# Side-chain replacements in a nanobody against R-phycoerythrin subunit beta

The target is R-phycoerythrin subunit beta (cpeB) from Prochlorococcus marinus subsp. pastoris: MTVSKSNQILSNDRDLENISNKNIEDIKEFINTANSRLDAIDSITNNSHAIAADAVTAMICENQDSVNTKISLDTTNKMSVCLRDGEIILRIVSYLLISDDESVLSKNCLKDLKNTYLALGVPLKNAIRVFELMRDATISDLKSTVNSMKGEKEFLSDLISNTEFQFERIINLLR

The starting nanobody, numbered sequentially along its chain, is: QLQLVESGGGLVQPGGSLRLSCEASGSTFSSYTMAWYRQAPGKQRELVAVIITVGITEYADSVKGRFTISRDNAKNTVYLQMNSLRPEDTAIYYCAAYTWEHWELFEHWGKGTPVTVSS

This is the structural model for those sequences.
Amino acid sequence: MTVSKSNQILSNDRDLENISNKNIEDIKEFINTANSRLDAIDSITNNSHAIAADAVTAMICENQDSVNTKISLDTTNKMSVCLRDGEIILRIVSYLLISDDESVLSKNCLKDLKNTYLALGVPLKNAIRVFELMRDATISDLKSTVNSMKGEKEFLSDLISNTEFQFERIINLLR
Amino acid sequence: QLQLVESGGGLVQPGGSLRLSCEASGSTFSSYTMAWYRQAPGKQRELVAVIITVGITEYADSVKGRFTISRDNAKNTVYLQMNSLRPEDTAIYYCAAYTWEHWELFEHWGKGTPVTVSS
Repeated sequence: MTVSKSNQILSNDRDLENISNKNIEDIKEFINTANSRLDAIDSITNNSHAIAADAVTAMICENQDSVNTKISLDTTNKMSVCLRDGEIILRIVSYLLISDDESVLSKNCLKDLKNTYLALGVPLKNAIRVFELMRDATISDLKSTVNSMKGEKEFLSDLISNTEFQFERIINLLR
Repeated sequence: QLQLVESGGGLVQPGGSLRLSCEASGSTFSSYTMAWYRQAPGKQRELVAVIITVGITEYADSVKGRFTISRDNAKNTVYLQMNSLRPEDTAIYYCAAYTWEHWELFEHWGKGTPVTVSS
């Protein structure tokens, strides 16, 4: 090992300055892109209750009995499970968009989601529809948030694709 | 309690237009999902349009491209712009509002406003 060789930077001051300037510009670009991605993803978390509640309500509206009856208490109790799970799923999706750490799907017992819904009497078809509506609402929120941001928008397509991918994986747990 | 009052219904010729309004009294209008339903005589009530708080709208297939739902949270009002009206659009139109509180879904209905499309 030649410690003195590392101190002998066979350096051209211009070469070191050029490398340093390039690295600084690359770091600045990375930080700006990362901040924009985090702001868009953080909006999902901040809106998670509204997104989940709206999705459950829209599914109920699509399937409401047309015989002038109020929505039954049994239906609201069963679908409130999807509301609670929807908020959790939106936080998990937000985490996956940042880290892609798939172990969170296993450790949060999402693999048993289908059996849990069957045991609680939640119709799987309705739950799938809720999660599809949540996916669509999440994408709408990402588009709105990114379009209002100053800066680069090239990551929007990647965010949308990844969001669709993560939601498809979760929806497949119910199929 | 939230109260919903529809207005703007009436008699109109085929091809005409009407704009329905639904004014809400209450303090939390912006947190409600709003919908229009209609019920023709002898038929089941059907969803016409829904607008949720994040701005997503959905329409029945029979009205897509002709009807537009919108909301004005400052005026606590939801609208249904009905264009190119047809005799089959004749119905009583109802405004509905939905919100979740403490894991319960609350629904509110207006009294309805009649729309007749006839020459």

None of these binders has been made or assayed, and all structures and binding effects are predictions.

Mutant 1. W103S replaces a CDR3 tryptophan that rests on the target's Leu83 and Arg84. Introducing it leaves the predicted affinity essentially unchanged, so the starting design remains the baseline, the best design so far. Ser103 only grazes target Thr76, Asn77 and Ser80. Since so large a ring can go at little cost, its packing probably contributes little.

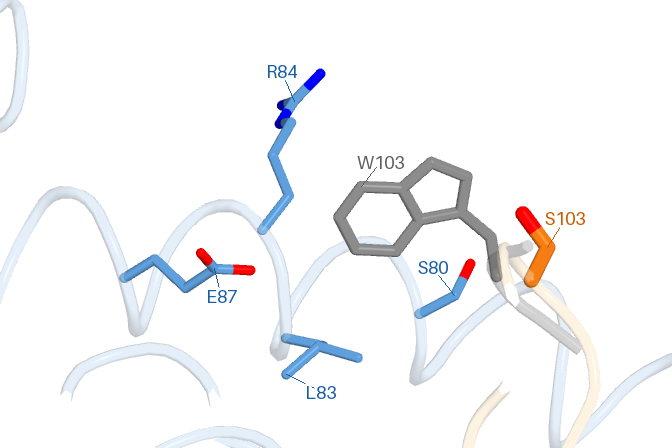
W103S, with the old side chain in gray, the new one in orange, and target Ser80, Leu83, Arg84 and Glu87 in blue. Only one of the repeated predictions is pictured each time, with dashes for its possible hydrogen bonds; the text goes by what most predictions agree on, which may be fewer bonds.

Mutant 2. I52K replaces a CDR2 isoleucine lying against target Asp54. The predicted affinity of this variant comes out far ahead, and it becomes the baseline. Lys52 lies against the same aspartate, while binder Glu107 gains a hydrogen bond to target Gln64. No salt bridge is modelled for the lysine here, but a positive side chain plausibly suits this acidic neighbourhood better than a hydrocarbon does.

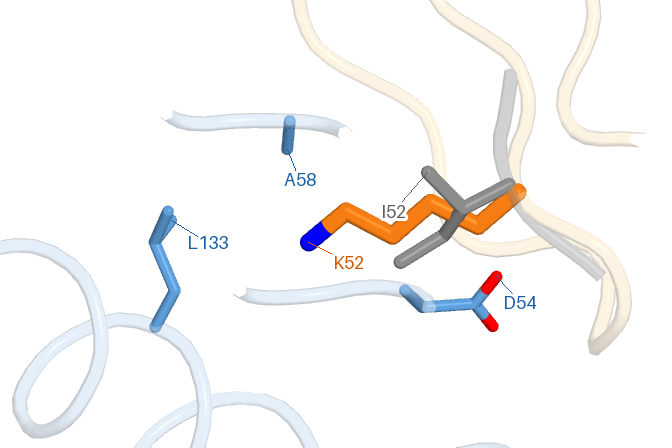
I52K beside target Asp54, Ala58 and Leu133.

Mutant 3. K52V and E58N change the CDR2 lysine on target Asp54 and a CDR2 glutamate near the similarly charged target Glu62. Predicted binding stays about level, and neither replacement is kept. Val52 still touches Asp54, and Asn58 hydrogen-bonds to Glu62. Binder Gln44 gains contacts, while binder Thr33, Tyr37 and Tyr98 lose hydrogen bonds. Relief of charge repulsion may offset the loss of the lysine, though neither replacement is tried alone.

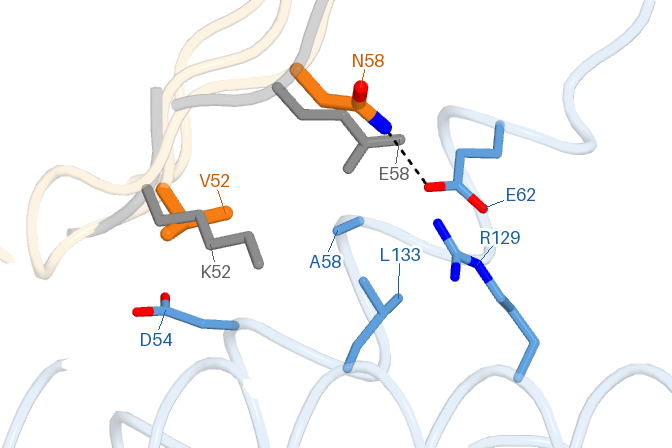
K52V and E58N with target Asp54, Ala58, Glu62, Arg129 and Leu133.

Mutant 4. H102M replaces a CDR3 histidine that makes no lasting contact with the target. The modelled interface is plausibly less stable afterwards, and the baseline stands. Met102 also finds no regular partner, although binder Arg45 adds contacts with target Gln64, Asp65 and Ser66. The contacts do not explain the decline; an effect on the shape of CDR3 is one possibility.

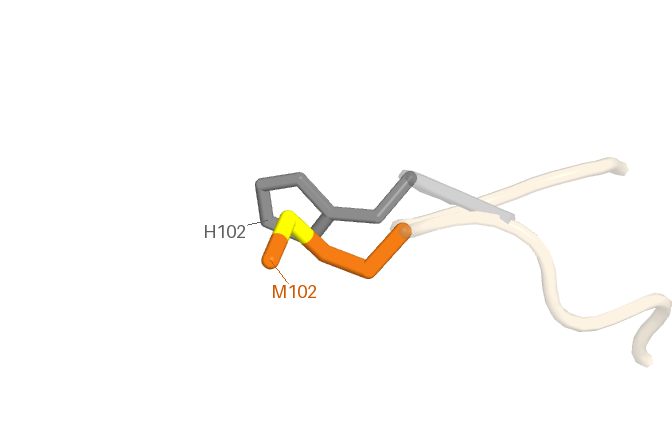
H102M, with no target residue near enough to be drawn.

Mutant 5. E58K reverses the charge near target Glu62, and Y98L replaces a CDR3 tyrosine that covers target Thr57, Cys61 and Ile71 and hydrogen-bonds to Gln64. Carrying both, the predicted complex appears far less stable than the baseline, and the pair is dropped. The binder cannot be placed reliably, so there are no new contacts to read. Leucine lacks both the flat ring and the hydroxyl of tyrosine, which is a plausible cause, but the charge reversal may share the blame.

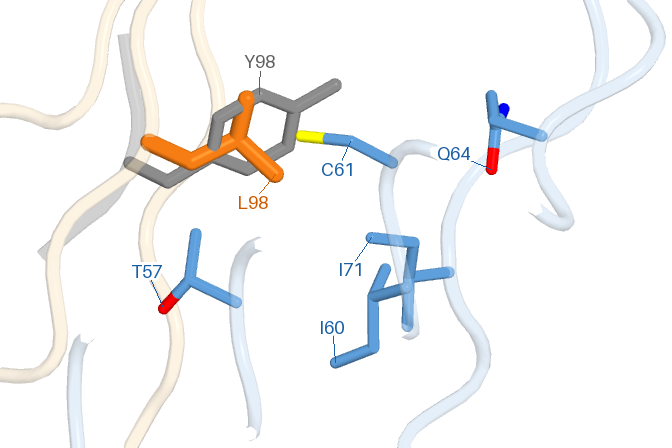
Y98L among target Thr57, Ile60, Cys61, Gln64 and Ile71.

Mutant 6. K52I and T53R alter neighbouring CDR2 residues that touch target Asp54, with Thr53 hydrogen-bonding to it through both backbone and side chain. Together they decrease the binder's predicted affinity and are not retained. Ile52 rests on Asp54, while Arg53 touches target Ala50 and forms salt bridges with target Asp54 and Asp141. The threonine's hydrogen bonds disappear, as does the one from binder Thr33 to Asp54. A positive charge at 53 apparently cannot stand in for Lys52 and these short polar links.

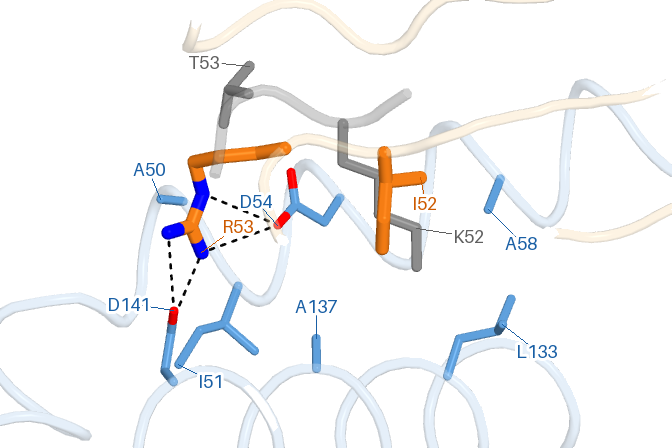
K52I and T53R with nearby target residues, including Ala50, Asp54 and Asp141.

Mutant 7. V54K replaces a CDR2 valine that only brushes target Ala50 and Asp54. Introducing it leaves the computed affinity about where it was, and the baseline is unchanged. Lys54 hydrogen-bonds to target Asn47 and leans on Ala50, but binder Leu105 leaves target Ile60, and binder Glu107 loses its bond to target Gln64. The gains and losses may cancel, and extra positive charge does not seem sufficient in itself.

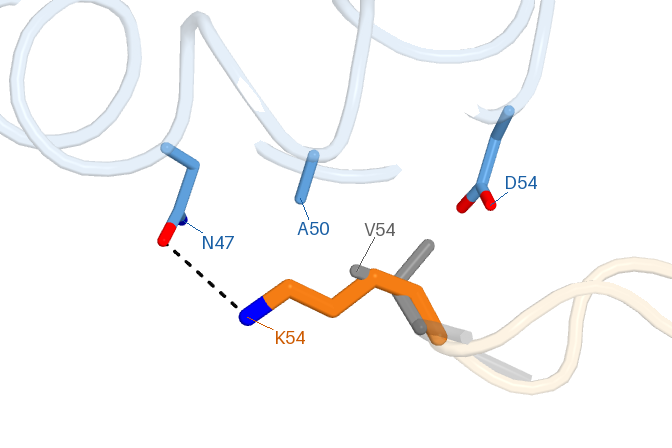
V54K near target Asn47, Ala50 and Asp54.

Mutant 8. V54S changes that same lightly engaged valine, and W103Y replaces the tryptophan that now lies on target Ser80, Leu83 and Arg84. Set against the baseline, the predicted affinity comes out ahead, and both replacements are carried forward. Ser54 makes a backbone hydrogen bond to target Asp54. Tyr103 keeps the packing on Leu83 and Arg84 and adds a hydrogen bond to target Glu87, while binder Leu105 loses touch with target Ile60. Either new bond to a carboxylate could account for the gain, and their shares cannot be separated.

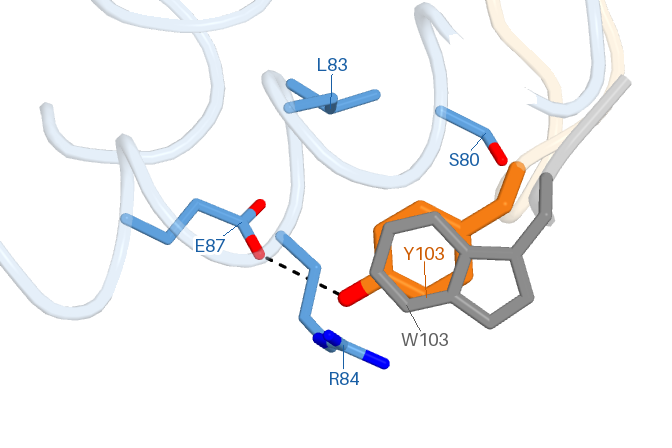
W103Y beside target Ser80, Leu83, Arg84 and Glu87.

Mutant 9. V50W replaces a CDR2 valine seated on target Cys61. Predicted binding goes down sharply, so the valine stays. Trp50 lies on target Asp54 and Ala58 instead. Binder Thr33 loses its hold on target Asp54 and Thr57, and binder Thr53 loses its backbone bond to Asp54. The bulky ring probably wedges this region apart, at a cost that a new salt bridge from binder Lys52 to Asp54 does not repay.

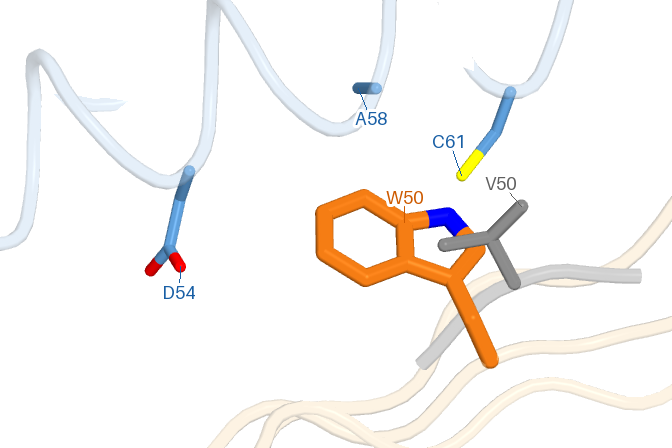
V50W with target Asp54, Ala58 and Cys61.

Mutant 10. V50M puts methionine in place of the same valine on target Cys61. The modelled interface is plausibly as stable as before, and the baseline holds. Met50 keeps Cys61 and reaches target Ala58. Binder Arg45 and Leu105 add packing, while binder Tyr98 loses its hydrogen bond to target Gln64. A flexible chain seems to fit where a rigid indole does not, though with no net benefit.

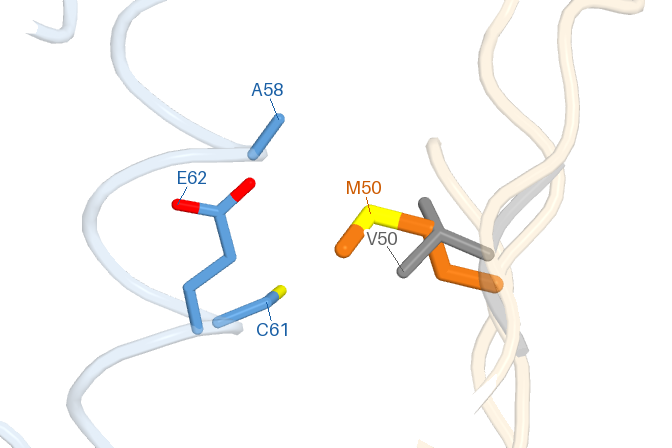
V50M with target Ala58, Cys61 and Glu62.

Mutant 11. I56M replaces a CDR2 isoleucine that touches target Ala137. Carrying it, the predicted complex appears slightly more stable, and this mutant becomes the baseline. Met56 extends across target Asp136, Ala137 and Ser140, and the binder's framework Trp109 picks up target Val67. The longer, unbranched chain may follow the helix surface a little more closely.

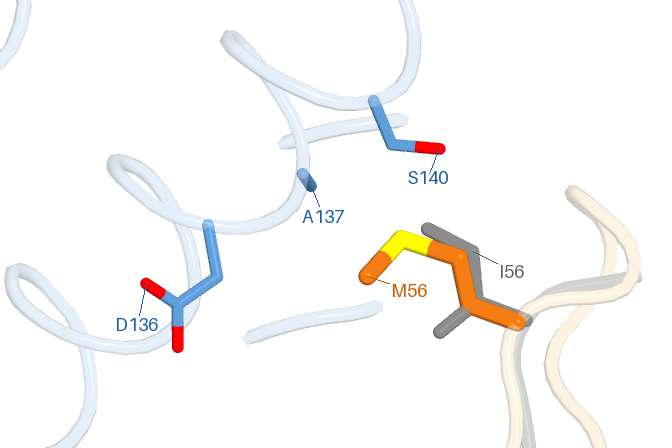
I56M against target Asp136, Ala137 and Ser140.

Mutant 12. T53N changes the threonine bonded to target Asp54, and W100Y replaces a CDR3 tryptophan that nests among target Ala53, Val56, Thr76, Met79, Ser80 and Leu83 and hydrogen-bonds to Thr57. The pair greatly decreases the binder's predicted affinity and is discarded. Asn53 keeps the hydrogen bonds to Asp54 but not the packing. Tyr100 bonds to the backbone of Thr76 and touches Val56, Thr57, Ser80 and Leu83, but no longer reaches Ala53 or Met79. Binder Leu47 also loses target Cys61 and Glu62. The smaller ring probably underfills a largely nonpolar pocket, although T53N may contribute.

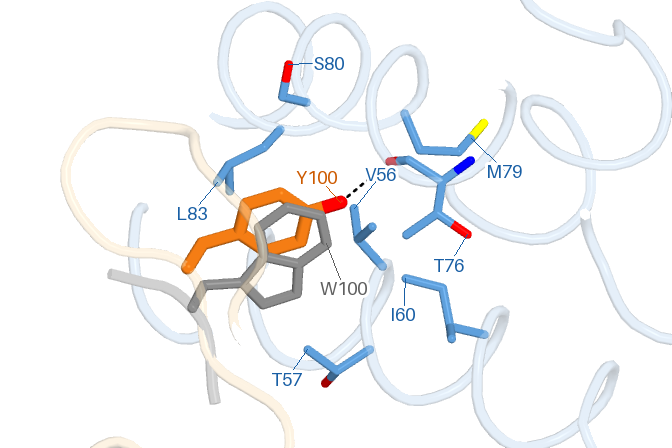
W100Y among target Val56, Thr57, Ile60, Thr76, Met79, Ser80 and Leu83.

Mutant 13. Y98F and Y103Q replace the CDR3 tyrosines that hydrogen-bond to target Gln64 and Glu87, respectively. Introducing them lowers the predicted affinity, so both tyrosines remain. Phe98 preserves the ring contacts with target Thr57, Cys61 and Ile71 but has no hydroxyl for Gln64. Gln103 touches target Ser80 and gives up Leu83, Arg84 and Glu87, and binder Thr33 loses its bond to target Asp54. The missing hydrogen bonds are a likely cause, but the effect cannot be assigned to either replacement alone.

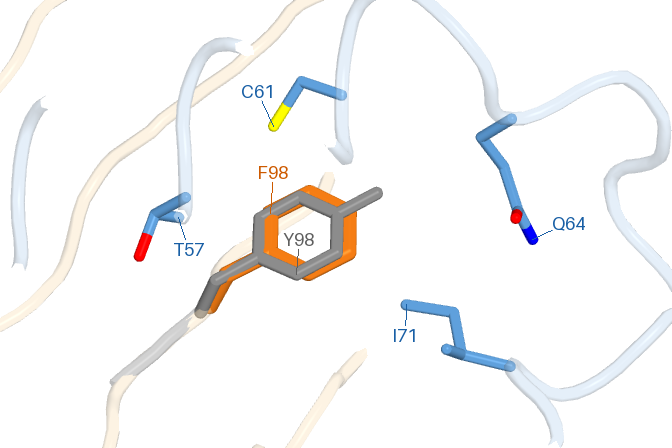
Y98F with target Thr57, Cys61, Gln64 and Ile71.

Mutant 14. T33Q replaces a CDR1 threonine that hydrogen-bonds to target Asp54 and touches Thr57, while V50W again replaces the valine on target Cys61. The predicted affinity comes out far behind the baseline, and neither is kept. Gln33 rests on target Thr57 and Ala58 without the Asp54 bond, and Trp50 lies on target Ala58 and Glu62. Binder Tyr37 and Ser54 also lose hydrogen bonds. Because V50W alone gives a large decline, crowding by the tryptophan could be explanation enough, and the effect of T33Q remains uncertain.

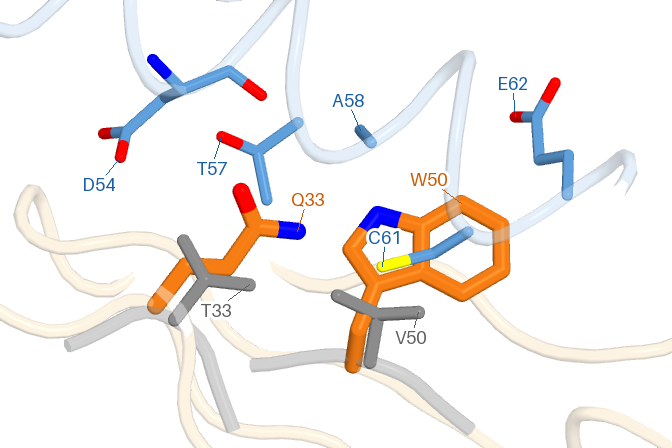
T33Q and V50W with target Asp54, Thr57, Ala58, Cys61 and Glu62.

The best design overall is mutant 11, which carries I52K, V54S, I56M and W103Y. It has a confidently modelled interface and is predicted to bind far better than the starting nanobody.

Its sequence is: QLQLVESGGGLVQPGGSLRLSCEASGSTFSSYTMAWYRQAPGKQRELVAVIKTSGMTEYADSVKGRFTISRDNAKNTVYLQMNSLRPEDTAIYYCAAYTWEHYELFEHWGKGTPVTVSS

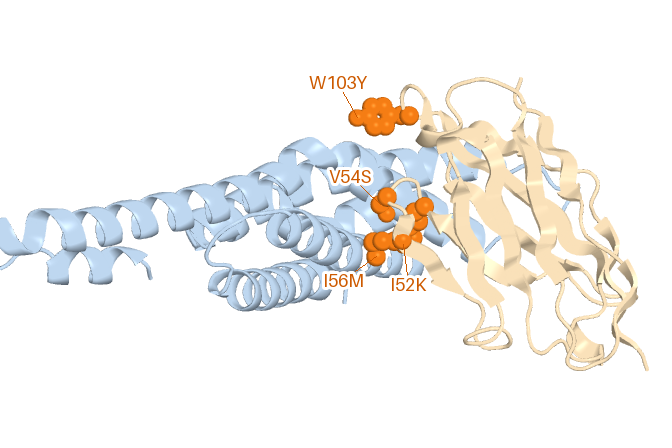
The whole final complex, with the target in pale blue, the binder in pale orange and the side chains that differ from the start as orange spheres.

The predictions favor a binder that surrounds target Asp54 with complementary chemistry. Lysine at binder position 52 gives the clearest single gain, and small polar residues at 33, 53 and 54 supply hydrogen bonds through side chain or backbone. Binder position 50 suits a compact or flexible nonpolar side chain on target Cys61, and methionine is slightly preferred to isoleucine at binder position 56.

In CDR3, the predictions favor aromatic residues that both pack and hydrogen-bond: Trp100 in the pocket between target helices, Tyr98 reaching target Gln64, and Tyr103 reaching target Glu87. These preferences rest on paired replacements and are therefore less certain. Binder Glu107 and framework residues such as Tyr37, Arg45 and Trp109 complete the modelled interface along the target loop from Gln64 to Ile71.

The predictions argue against tryptophan at binder position 50, against trading Lys52 and Thr53 for an arginine salt bridge, and probably against smaller side chains at 98 and 100. They also favor keeping histidine over methionine at binder position 102, even though neither makes lasting contact with the target.